# Substitutions in a minibinder against a YCII-related domain-containing protein

The target was a YCII-related domain-containing protein from Alphaproteobacteria.

Target sequence: MAWLIVSDDNEKGPAIRGDAEVMDAHWQYELANRDVILAAGSLRDDDGLTKTGSLLVLDVATRAEAEAFFANDPATKAGLRGRTSIRYLNAAILNREEQD

Starting binder sequence: MRRLSGRERRRRLRRRLRRLERAIPENKIELEAYAESFGKILARAPSEGISPEYIRRQAAKLGDVYREYMRAVNAFIEVEAELQ

Here is the predicted structure of the unmutated complex.
């Protein structure tokens, strides 16, 4: 059971991503919770150069748990997130391996 | 592998150039913000007992952000040259 979160950065995204304290706190938050993170990364343009958003795949039971996890992220609290979607994901293949 | 027509190749290059024109200022904003944020951390590090290892990690990240900015600039120069 998994939840896919895709968010666009808001218009202040580059400045917020340049905040060393916010982004370190964000990284530490992800590391501390790695047991429920199946995937995490920045979304970028086709050249891989402009960060435009983020992707998160969570191993949590409910949408409410996924929402709470995302809301508690220091990057979210700092105002990085713009339009966000949360969707149920049946994780069929992870780490190049078929899942049950 | 099928070759792209000269017109189609130029069209793709122009689209990429427009993306790079947007990427450069956005990466510059991130770089300048990180440099300012890192400078503030350095200024307060002695009084707050911030570890040398934390400082080294943040300096490495500043280097990474600079590298990303330069990759955008270098990609722009390359595409511009190909459109001549």
């Amino acid at each position: 059971m998994a939840w896919l979160i895709v968010s666009d950065d808001n218009e202040k995204g580059p400045a917020i991503r340049g905040d060393a304290e916010v982004m370190d706190a964000h990284w530490q938050y992800e590391l501390a919770n790695r047991d429920v993170i199946l995937a995490a990364g920045s979304l970028r343009d086709d050249d891989g150069l402009t960060k435009t958003g983020s992707l998160l795949v969570l191993d949590v039971a409910t949408r409410a748990e996924a929402e709470a996890f995302f809301a508690n992220d220091p990057a979210t609290k700092a105002g990085l997130r713009g339009r966000t979607s949360i969707r149920y994901l049946n994780a069929a293949i992870l780490n190049r391996e078929e899942q049950d | 592998m099928r070759r792209l027509s000269g017109r189609e190749r130029r069209r793709r290059l122009r689209r990429r150039l427009r993306r790079l024109e947007r990427a450069i200022p956005e990466n510059k904003i991130e770089l300048e913000a990180y440099a300012e944020s890192f400078g503030k951390i350095l200024a307060r590090a002695p009084s707050e007992g911030i570890s040398p290892e934390y400082i080294r990690r943040q300096a490495a990240k500043l280097g990474d952000v600079y590298r990303e900015y330069m990759r955008a600039v270098n990609a722009f120069i390359e595409v511009e040259a190909e459109l001549q």

All structures and binding effects described here were computed rather than measured.

## Ile41 to Val

When Ile41 to Val was modeled in the binder, the stability of the complex was essentially unaffected. Both side chains rested against target Glu21, so the extra carbon of isoleucine appeared dispensable. The starting design remained the parent sequence.

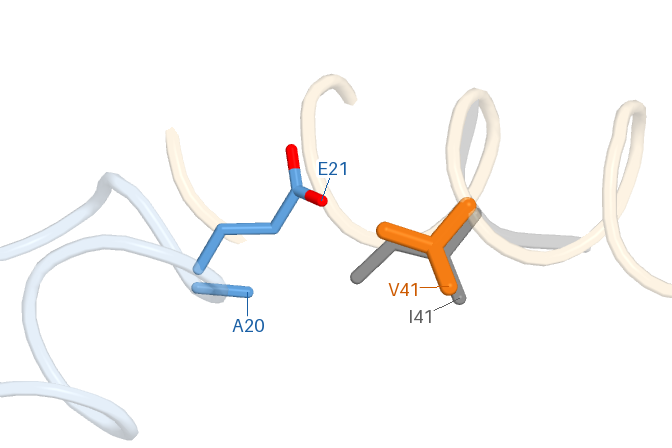
Ile41 to Val beside target Ala20 and Glu21, with the old side chain gray, the new one orange and target residues blue. These views use one predicted model apiece and draw its polar contacts as dashes; a bond that most other predictions lack is treated as absent in the text.

## Arg16 to Gly

The Arg16 to Gly candidate had far lower predicted affinity than the parent sequence. Arginine had formed a salt bridge with target Asp47, and the candidate could not be placed reliably on the target. Glycine removed the charge and may also have loosened the first helix.

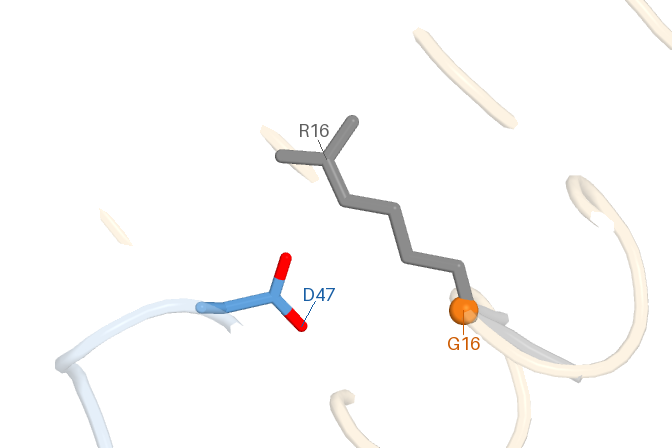
Arg16 to Gly, overlaid on the parent pose, near target Asp47.

## Glu30 to Ala and Tyr34 to Asn

Versus the parent sequence, the candidate with Glu30 to Ala and Tyr34 to Asn was predicted to be a much weaker binder. Glu30 had touched target Pro14 and Arg17 and paired with target Lys51, while Tyr34 had covered target Gly18 and Ala20. No dependable binding mode emerged, and either smaller side chain could have been responsible.

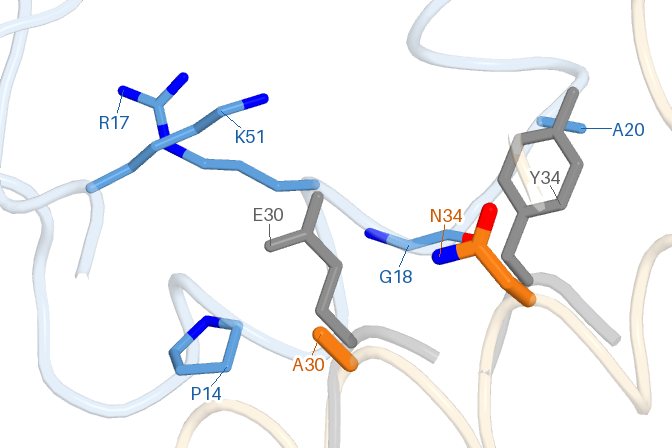
Glu30 to Ala and Tyr34 to Asn with target Pro14, Arg17, Gly18, Ala20 and Lys51.

## Arg16 to Lys and Glu30 to Gln

Relative to the parent sequence, Arg16 to Lys with Glu30 to Gln was expected to bind far worse. The docking became uncertain. Lysine kept the charge facing target Asp47 but lacked arginine's forked hydrogen-bonding group, and glutamine could not form a salt bridge with target Lys51. Their separate effects were unresolved.

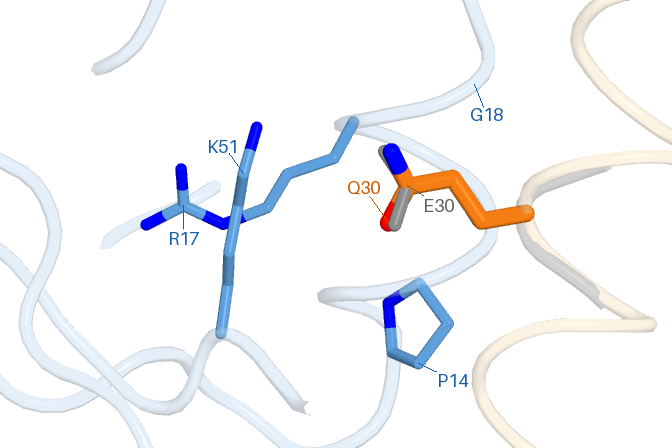
Glu30 to Gln with target Pro14, Arg17, Gly18 and Lys51.

## Ile29 to Tyr

When Ile29 to Tyr was modeled, the complex was destabilized. Tyrosine still met target Pro14 and Ala15, but binder Glu26 and Glu30 lost touch with that proline, and binder Arg71 approached the like-charged target Arg44. The bulky ring may have shifted the binder, outweighing new contacts with target Leu49 and Thr50.

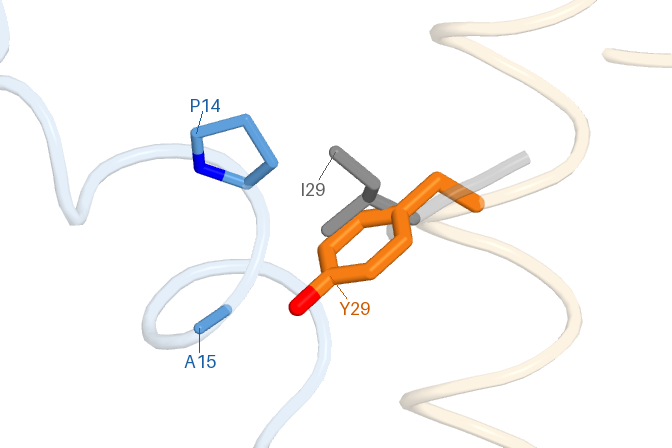
Ile29 to Tyr beside target Pro14 and Ala15.

## Arg44 to Gln

Predicted affinity fell sharply with Arg44 to Gln in the binder. This arginine on the first helix had formed a salt bridge with target Glu21. The shorter, neutral glutamine could not replace that pairing, which may explain why no convincing complex was found.

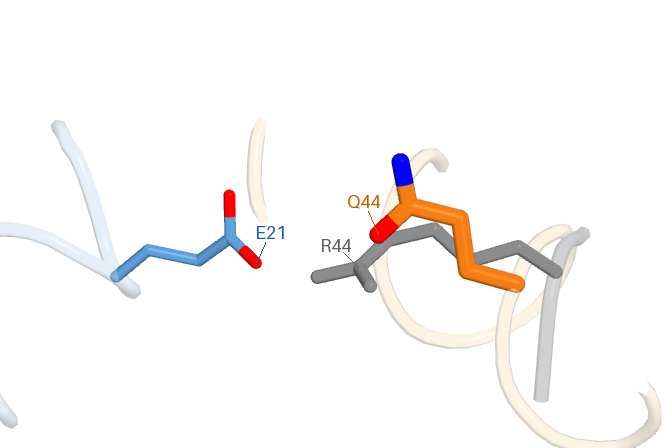
Binder Arg44 to Gln, overlaid on the parent pose, near target Glu21.

## Glu26 to Asp

Versus the parent sequence, the Glu26 to Asp candidate was predicted to be the stronger binder. Aspartate kept the negative charge and the contact with target Pro14 on a shorter side chain, so the contacts did not explain the gain. This candidate became the parent sequence.

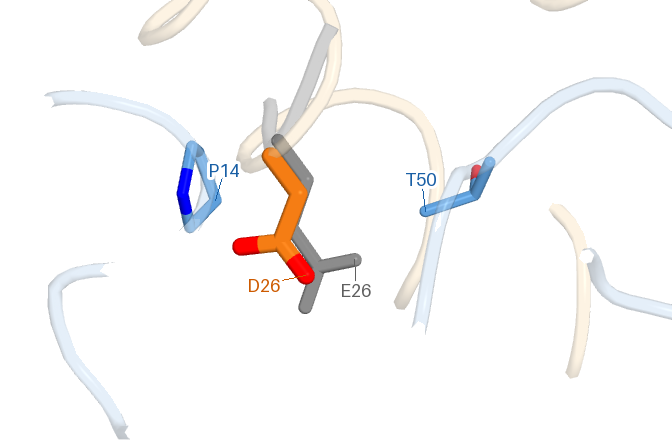
Glu26 to Asp with target Pro14 and Thr50.

## Ser37 to Ile

Relative to the new parent sequence, Ser37 to Ile was expected to bind much worse. Serine had nestled against target Asp19 and Ala20, hydrogen bonding to the backbone of the latter. Isoleucine, branched and lacking a hydroxyl, plausibly crowded this spot, and the candidate's position became unreliable.

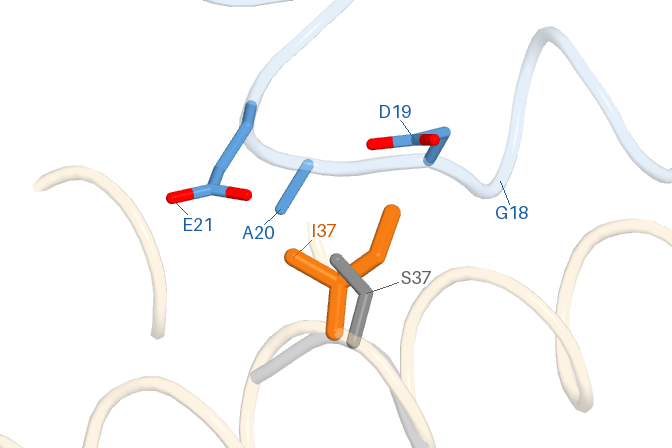
Ser37 to Ile, overlaid on the parent pose, with target Gly18, Asp19, Ala20 and Glu21.

## Arg16 to Ile

Modeling Arg16 to Ile gave a less stable complex. The salt bridge to target Asp47 disappeared, isoleucine found no lasting partner, and binder Ala33 lost contact with target Ala15. The penalty was smaller than with glycine, perhaps because the helix was better preserved.

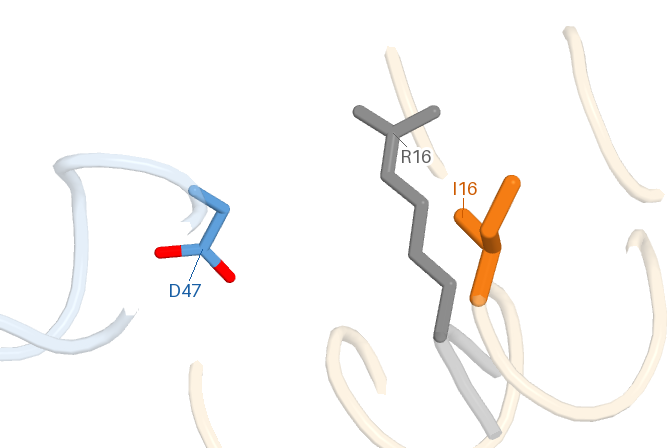
Arg16 to Ile near target Asp47.

## Arg16 to Met

The Arg16 to Met candidate had lower predicted affinity than the parent sequence. Methionine made no persistent contact, and binder Arg19 also lost its salt bridge with target Asp47. A long, flexible side chain without a charge apparently could not stand in for arginine.

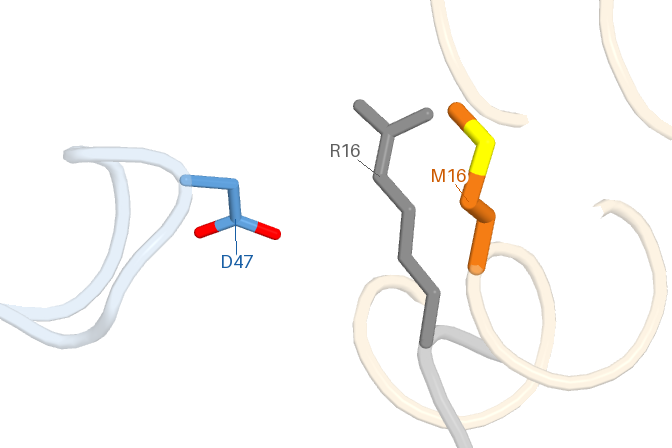
Arg16 to Met near target Asp47.

## Tyr34 to Phe and Gln58 to Asn

Versus the parent sequence, the candidate with Tyr34 to Phe and Gln58 to Asn was computed to be the stronger binder. Phenylalanine still covered target Gly18 and Ala20 and kept the backbone hydrogen bond to Gly18, suggesting that the hydroxyl was unnecessary. On the second helix, Asn58 gave up glutamine's hydrogen bond to target Asp24 and only grazed the surface. Binder Ser37 gained a hydrogen bond to the Gly18 backbone, while binder Ala33 left target Ala15. Neither substitution could be credited alone, and both were carried forward.

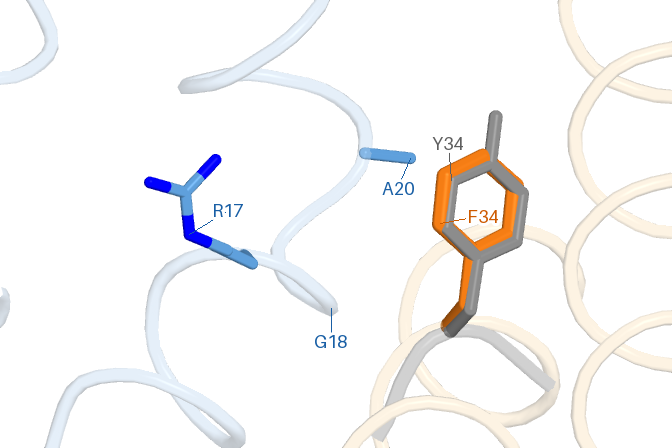
Tyr34 to Phe with target Arg17, Gly18 and Ala20.

## Ser5 to Thr, Arg12 to Met, Ala43 to Glu and Arg71 to Ala

Relative to the parent sequence, the combination of Ser5 to Thr, Arg12 to Met, Ala43 to Glu and Arg71 to Ala was predicted to bind better. Only position 71 consistently touched the target, lying against Leu49 before and after. Binder Asn27 gained hydrogen bonds to target Thr50 and the Leu49 backbone. Removing a bulky charged group may have let that loop settle, although no substitution was isolated. All four entered the parent sequence.

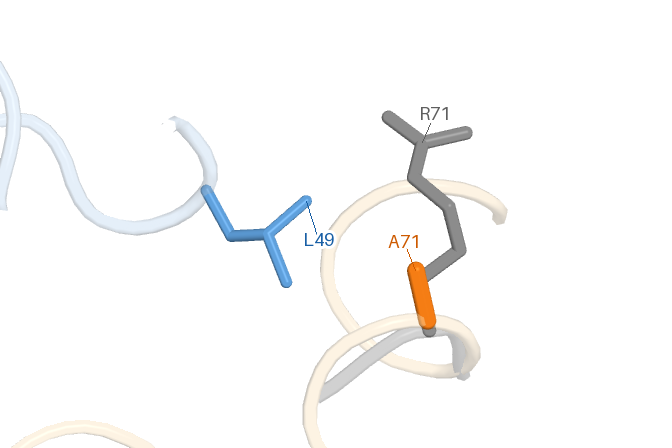
Arg71 to Ala beside target Leu49.

## Arg19 to Gln, Ala23 to Gly, Glu30 to Lys and Tyr54 to Leu

When Arg19 to Gln, Ala23 to Gly, Glu30 to Lys and Tyr54 to Leu were modeled together, the complex was destabilized. Gln19 traded the salt bridge with target Asp47 for a hydrogen bond to the target Asp46 backbone. Gly23 and Leu54 hardly reached target Thr50 and Asp24, respectively. Lys30 placed a like charge beside target Lys51, which lost its salt bridges to binder positions 30 and 68. Any of these changes could have contributed.

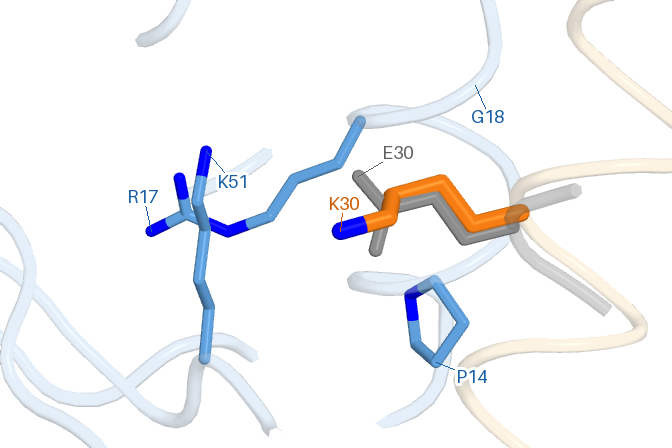
Glu30 to Lys with target Pro14, Arg17, Gly18 and Lys51.

## Ala23 to Glu

Predicted affinity was far lower with Ala23 to Glu. Glutamate kept alanine's contact with target Thr50 but brought a negative charge near target Asp45. Repulsion probably disturbed this acidic loop: binder Arg16 and Arg19 both lost their salt bridges to target Asp47, and binder Asn27 lost its hydrogen bond to target Leu49.

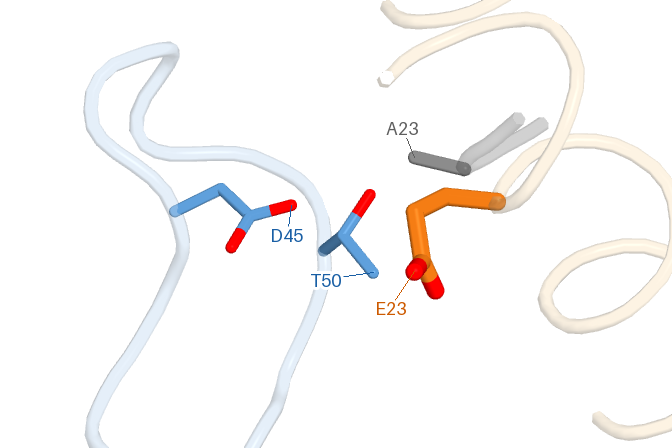
Ala23 to Glu with target Asp45 and Thr50.

## Ala23 to Ser, Phe34 to Glu, Ser37 to Leu and Asn58 to Asp

Versus the parent sequence, the candidate with Ala23 to Ser, Phe34 to Glu, Ser37 to Leu and Asn58 to Asp was predicted to be a far weaker binder. No trustworthy arrangement was found. It lacked the ring over target Gly18 and Ala20 and the hydroxyl at binder position 37, and it added an acid where Asn58 had brushed target Asp24. Serine also made the residue facing target Thr50 more polar. The individual costs were unknown.

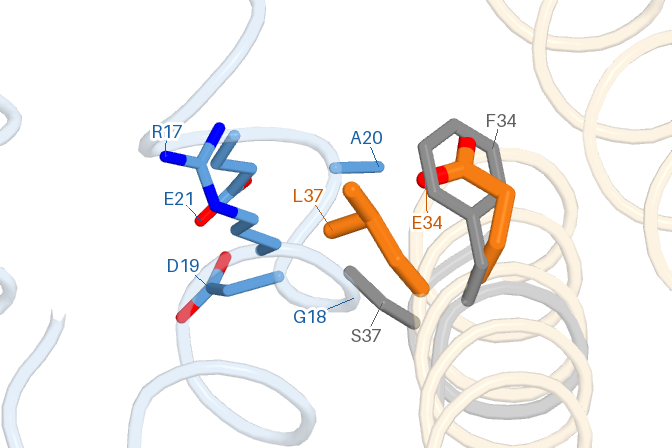
Phe34 to Glu and Ser37 to Leu, overlaid on the parent pose, with target Arg17, Gly18, Asp19, Ala20 and Glu21.

## Pro25 to Ala and Glu36 to Ala

Relative to the parent sequence, Pro25 to Ala with Glu36 to Ala was expected to bind far worse. Neither position held a steady contact before or after, and only the contact between binder Ala71 and target Leu49 was lost. The contacts did not explain so large a drop, though replacing proline might have reshaped the first helix.

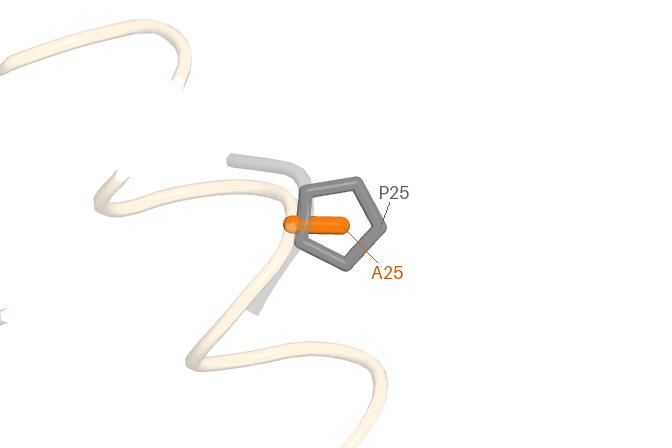
Pro25 to Ala, with the parent binder overlaid on the new pose and no target residue close enough to draw.

## The resulting design

The best design carried Ser5 to Thr, Arg12 to Met, Glu26 to Asp, Tyr34 to Phe, Ala43 to Glu, Gln58 to Asn and Arg71 to Ala. It was predicted to bind far better than the starting design, with a confidently modeled interface.

Final binder sequence: MRRLTGRERRRMLRRRLRRLERAIPDNKIELEAFAESFGKILERAPSEGISPEYIRRNAAKLGDVYREYMAAVNAFIEVEAELQ

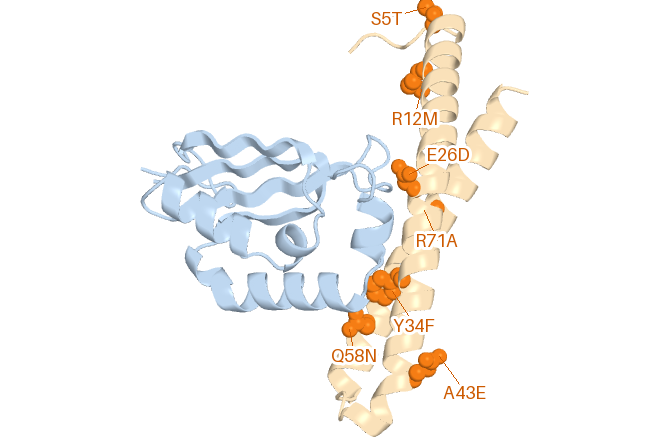
The whole final complex, with the target pale blue, the binder pale orange and side chains differing from the start as orange spheres.

## What this target wants from a binder

The predictions favored charge pairing, most clearly binder Arg16 with target Asp47 and binder Arg44 with target Glu21. The best model also paired binder Arg19 with target Asp47, Glu30 with target Lys51, Arg57 with target Asp24, and Glu68 with target Arg44 and Lys51, although these were not tested singly.

Among the remaining binder positions, the predictions favored Asp26 and Ile29 against target Pro14, an aromatic ring at 34 over target Gly18 and Ala20, and a small hydrogen-bonding serine at 37. Ala23, Asn27 and Ala71 met target Leu49 and Thr50, and position 41 accepted isoleucine or valine.

The predictions disfavored neutral residues at binder positions 16 and 44, an acid at 23, and greater bulk at 29 or 37. They also cautioned against replacing Pro25 and Glu36 together, even though neither made a steady contact with the target.